# Reshaping a minibinder for the methylaspartate mutase E chain

The target comes from the E chain of methylaspartate mutase, a bacterial enzyme. Its site is a largely hydrophobic surface of helices and loops, with polar residues around the edge. All structures and binding outcomes here are computed, not measured, and may be mistaken.

Target sequence: MQEECDLLPSTIDAYTRLNRYEEAAVGIQKSIEAGTSKLNGLPVVNHGVAACRRMTEALEKPIQVRHGTPDARLLAEIAMASGFTSYEGGGISYNIPYAKRVTLEKSIRDWQYCDRLMGMYEEHGIRINREPFGPLTGTLIPPFMSHAVAIIEGLLALEQGVKSITVGYGQVGCLTQDIAAIQSLRELSHEYFQNYGFDDYELSTVFHQWMGGFPEDESKAFAVISWGRGGRRDVRRH

Starting binder, 75 residues: NKTKIFILATIILLFFKIYALGGNDEEKQKLIDEIKSYDFSDEELEEAFKLVFGPNGFSDDEIDFLMFIFYDYLD

Each round makes substitutions in the working design, the best binder so far, and is judged against it.

## L13->I + D61->T

Q: Does L13->I + D61->T reduce predicted affinity?

A: No, it seems steady. In the binder's first helix, isoleucine keeps leucine's contacts with target M145 and V149 but loses I141, so a similar hydrocarbon appears acceptable. Position 61 has no lasting contact either way. The working design stays.

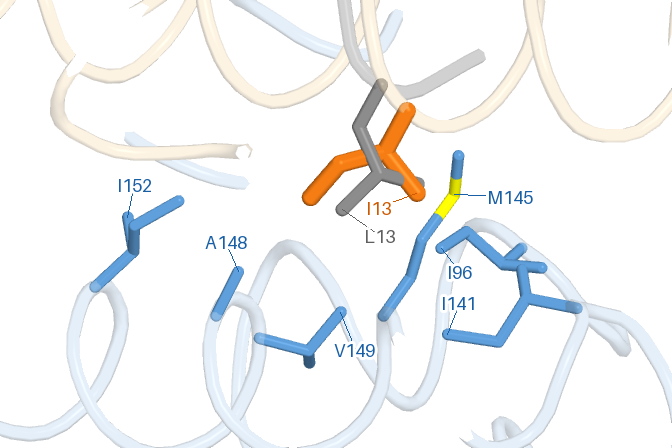
L13->I near target I141, M145 and V149, with the old side chain gray, the new one orange and target residues blue. These views use one predicted model apiece and draw its polar contacts as dashes; the text follows the consensus of the predictions, so the two can differ.

## L13->R + F65->H

Q: What is the expected binding outcome of L13->R + F65->H?

A: Probably greatly diminished binding, so both are dropped. No reliable bound structure emerges. Arginine would bring charge against the hydrophobic target residues I141, M145 and V149, a likelier cause than replacing binder F65, which only grazes target I225.

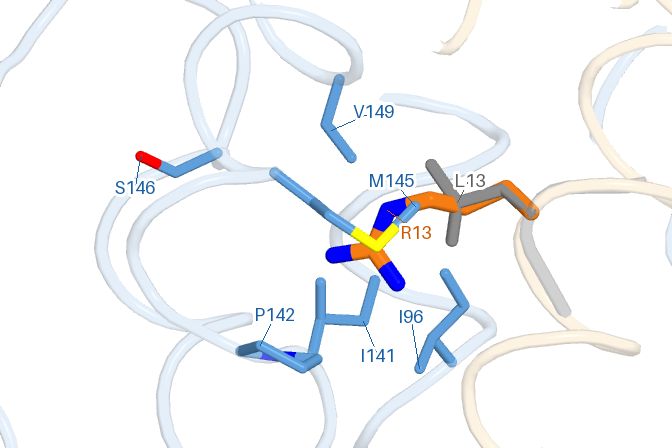
L13->R, overlaid on the earlier pose, near target I141, M145 and V149.

## N1->S + L14->V

Q: Up, down or flat: how does N1->S + L14->V affect predicted binding?

A: Sharply up, and both carry forward. At the binder's tip, serine hydrogen-bonds to target E159, which asparagine hardly reached. The smaller valine retains contact with target I96 and L104, while binder E34 gains hydrogen bonds to the backbone of target L104 and E105. Valine may let the second helix settle closer, but either substitution could be responsible.

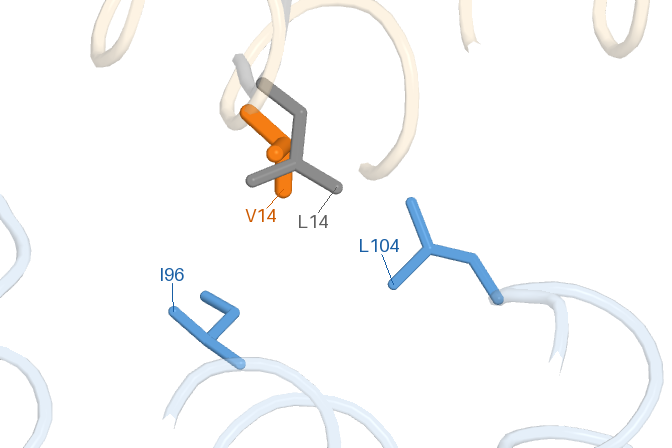
L14->V beside target I96 and L104.

## I5->L + L51->M

Q: Does modelled binding rise after I5->L + L51->M?

A: No, it falls steeply, and neither is kept. Binder L5 now rests against target Y196, but in the third helix, M51 loses leucine's packing against target I152, L155 and Y192, gaining a backbone hydrogen bond to Y192. The binder shifts, breaking its hydrogen bonds from S1 and E47. Leucine's branched shape may fill this hollow better.

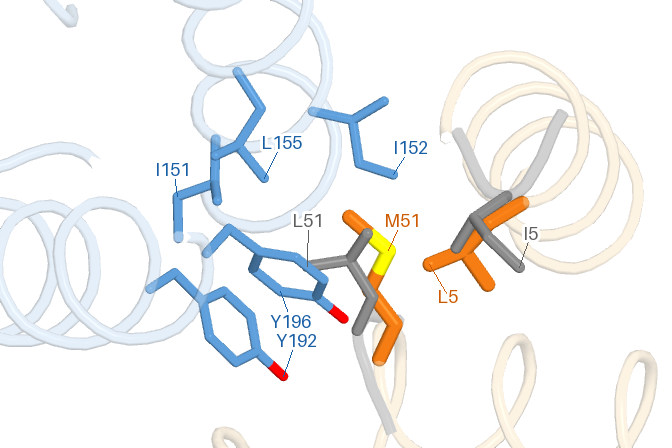
L51->M + I5->L near target I152, L155, Y192 and Y196.

## E47->V + L51->K

Q: Does E47->V + L51->K reduce predicted affinity?

A: Yes, it seems to decrease greatly, so the working design stands. The model cannot place this binder confidently. Valine cannot make the hydrogen bond from binder E47 to target Y196, and lysine would bury a charge beside target I152 and L155. Both could contribute.

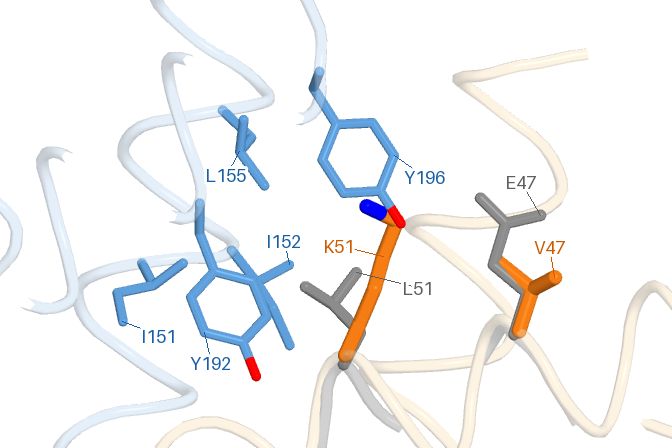
L51->K + E47->V, overlaid on the earlier pose, near target I152, L155 and Y196.

## K2->H + T10->A + K17->M + K50->R

Q: What is the expected outcome of K2->H + T10->A + K17->M + K50->R?

A: Probably improved binding, and all four join the working design. M17 keeps target I96 and P142 and trades L140 and I141 for M145; an uncharged chain plausibly suits these neighbors. A10 retains target I92 but releases L104 and I108, while binder I11 picks up L104. Positions 2 and 50 keep their contacts. No single substitution can take the credit.

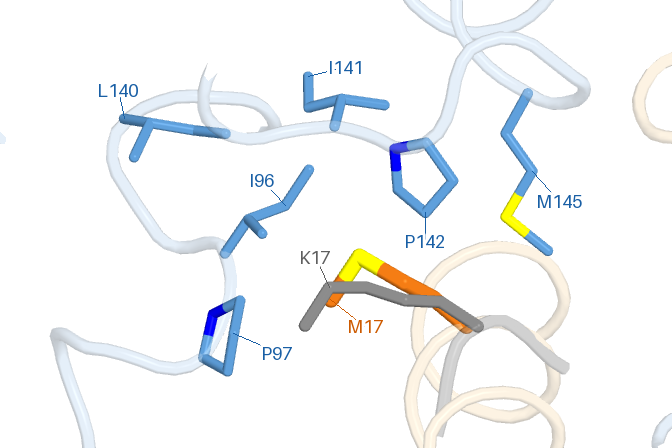
K17->M among target I96, I141, P142 and M145.

## F58->D + E62->Y

Q: Up, down or flat: how does F58->D + E62->Y affect predicted binding?

A: Far down, so both are discarded. Tyrosine removes the salt bridge from binder E62, in the fourth helix, to target R229, and the binder shifts. Loop position 58 has no lasting target contact before or after, though aspartate might disturb the binder's own packing.

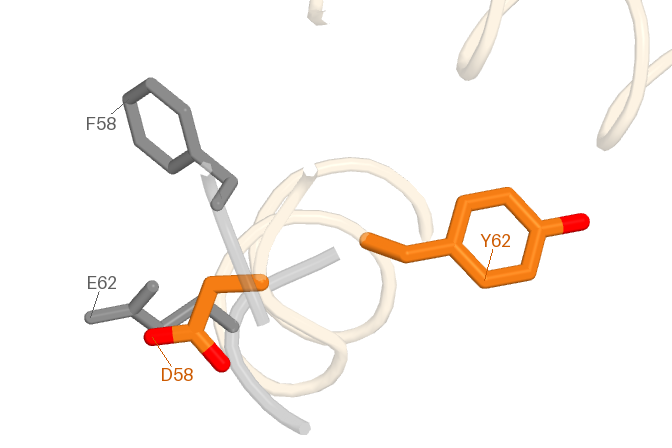
F58->D + E62->Y, with the old binder overlaid on the new pose and no target residue near enough to draw.

## Y19->H + E34->Q + L51->W + G57->E

Q: Does modelled binding rise after Y19->H + E34->Q + L51->W + G57->E?

A: No, it falls markedly, and none is kept. W51 hydrogen-bonds to target Y196 but loses L155, and Q34 loses the hydrogen bond to target E105's backbone. Positions 19 and 57 stay off the interface. The binder moves, and its H2 and T3 lose hydrogen bonds to target E159. Tryptophan's bulk may force that movement.

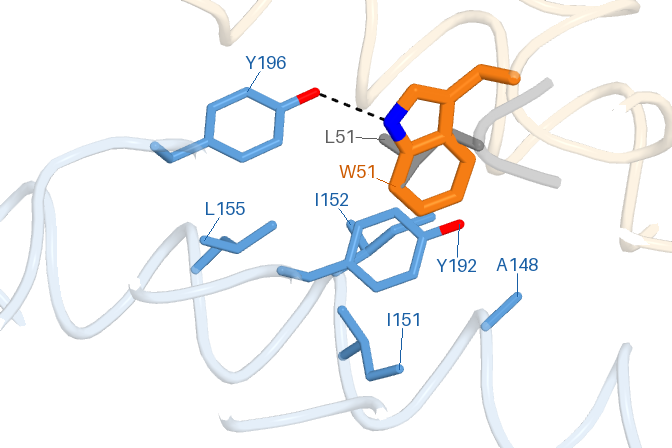
L51->W near target I152, L155, Y192 and Y196.

## Y19->M + L66->Y

Q: Does Y19->M + L66->Y reduce predicted affinity?

A: No, it seems about level. Binder M19 just brushes target I225, and position 66 has no lasting contact either way, so the interface hardly changes. The working design stays.

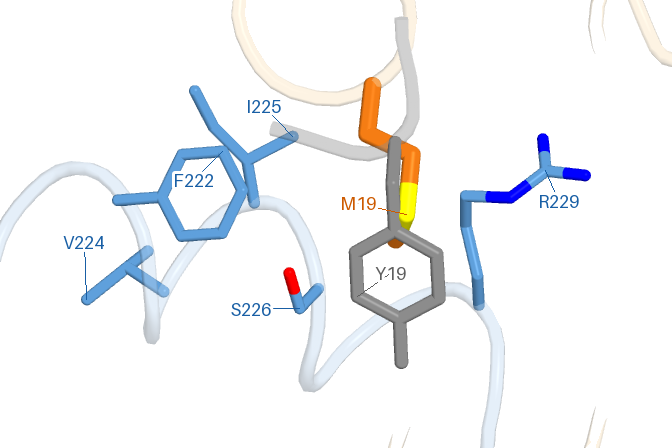
Y19->M near target F222 and I225.

## Y19->M + L21->F

Q: What is the expected outcome of Y19->M + L21->F?

A: Probably much weaker binding, so neither is adopted. Binder F21 presses against target P142, which leucine only skimmed, while M19 makes no lasting contact. Because Y19->M appeared tolerated in the previous round, suspicion falls on phenylalanine, although the contacts do not explain the loss.

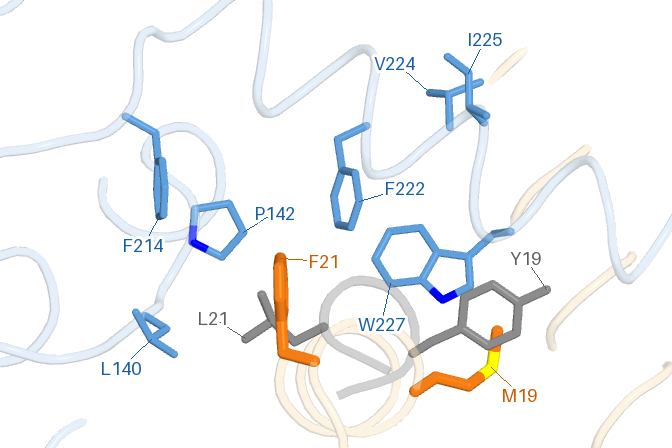
L21->F + Y19->M near target P142, F214 and I225.

## I11->L + F65->L

Q: Up, down or flat: how does I11->L + F65->L affect predicted binding?

A: Down, and both are set aside. Binder position 11 still meets target L104, whereas position 65 loses its contact with target G228. That loss could matter, as could leucine's different branching at 11.

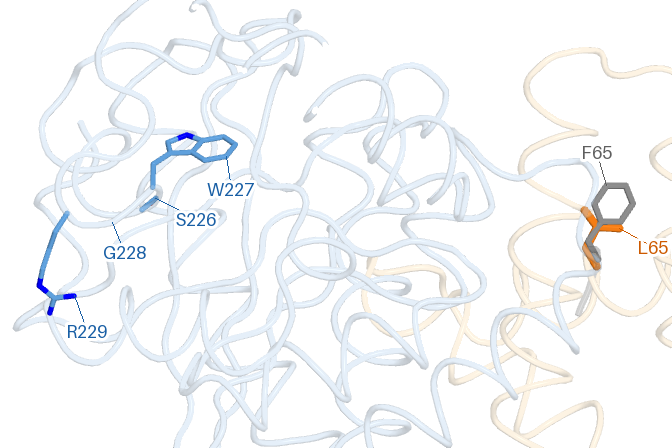
F65->L near target W227, G228 and R229.

## D39->G + F65->E

Q: Does modelled binding rise after D39->G + F65->E?

A: Yes, it rises, and both carry forward. E65 also gives up target G228 and only grazes V235, so that lost contact alone is unlikely to explain the previous round. Glutamate may suit the nearby target arginines, though it forms no salt bridge. Loop position 39 has no lasting contact, but glycine's flexibility might help: binder Y38 trades its hydrogen bond to target E105 for packing, and binder A20 reaches target F144.

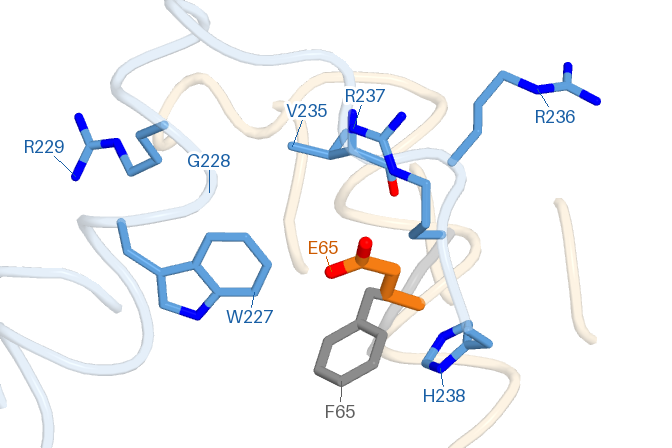
F65->E near target G228, R229, V235 and R236.

## A10->Q + L13->E

Q: Does A10->Q + L13->E reduce predicted affinity?

A: Yes, it seems to plunge, and both are dropped. There is no dependable bound structure. Binder A10 sits against target I92, and binder L13 against target M145, A148 and V149. Polar replacements would probably shed water here without finding partners, echoing arginine at 13.

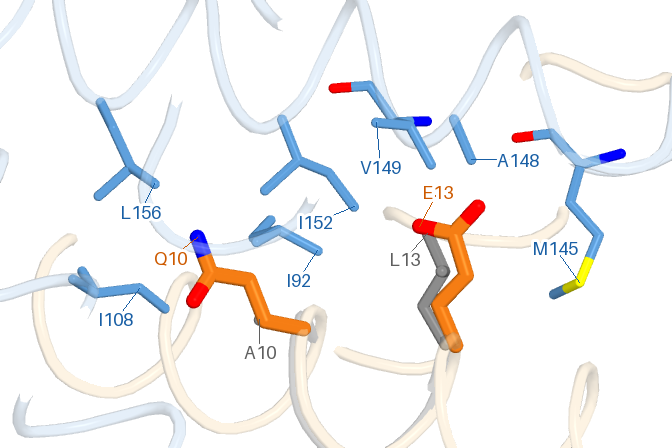
L13->E + A10->Q, overlaid on the earlier pose, near target I92, M145 and V149.

## H2->K + F6->L

Q: What is the expected outcome of H2->K + F6->L?

A: Probably diminished binding, so the working design stands. Binder L6 keeps target L155 and L156 and gains I152, but loses E159 and Y196, which the broader ring spans. Binder K2 exchanges a backbone hydrogen bond to target E159 for a bond to Y196's backbone. Both loosen contact with E159, a possible cause.

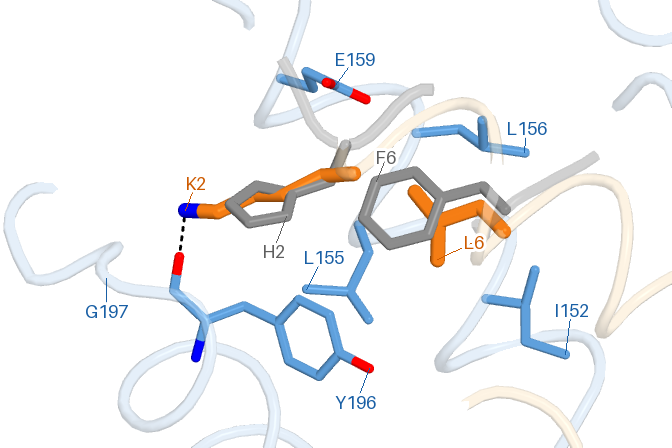
F6->L + H2->K near target L155, L156, E159 and Y196.

## I5->T + F6->L + L51->I + E65->V

Q: Up, down or flat: how does I5->T + F6->L + L51->I + E65->V affect predicted binding?

A: Down, and none is kept. Binder L6 again loses target E159 and Y196, while I51 loses target L155 and Y192. Positions 5 and 65 surrender faint contacts, and the binder shifts. Poorer filling at 6 and 51 is a reasonable explanation, though neither is isolated.

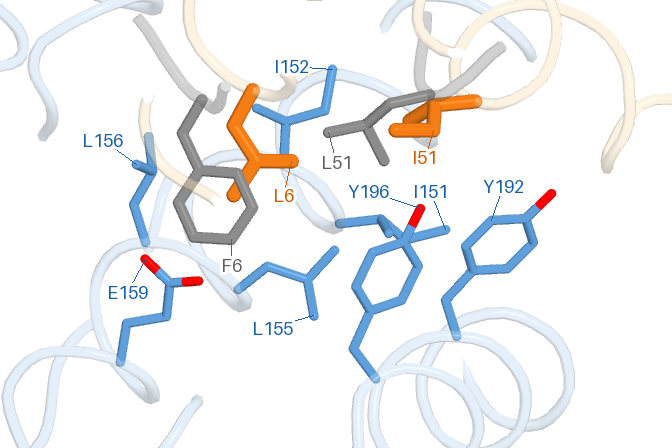
F6->L + L51->I near target I152, L155, Y192 and Y196.

## What this target wants

The best design carries N1->S + K2->H + T10->A + L14->V + K17->M + D39->G + K50->R + F65->E. It is predicted to bind far better than the start, with a confidently modelled interface.

Final sequence: SHTKIFILAAIILVFFMIYALGGNDEEKQKLIDEIKSYGFSDEELEEAFRLVFGPNGFSDDEIDELMFIFYDYLD

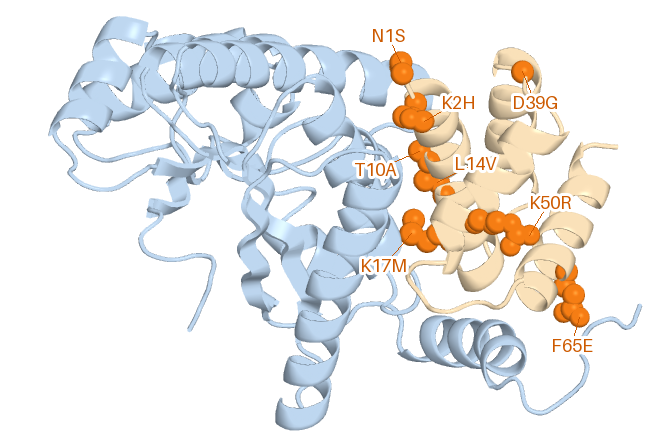
The final complex, with the target pale blue, the binder pale orange and side chains changed from the start as orange spheres.

The predictions favor a hydrophobic face on the binder's first helix: aromatic F6 against target L155, L156 and Y196, small A10 against I92, leucine or isoleucine at 13 against M145 and V149, and V14 and M17 against I96. They also favor binder L51 among target I152, L155, Y192 and Y196; every variant replacing it fares worse, though always with other substitutions present.

Around that core, the favored design places hydrogen bonds from binder S1, H2 and T3 to target E159, from binder E34 to the backbone of target L104 and E105, and from binder E47 to target Y196. The predictions discourage charge at binder positions 13 and 51, a smaller side chain at 6 and, more tentatively, glutamine at 10, an aromatic ring at 21 or replacing F58 and E62 together.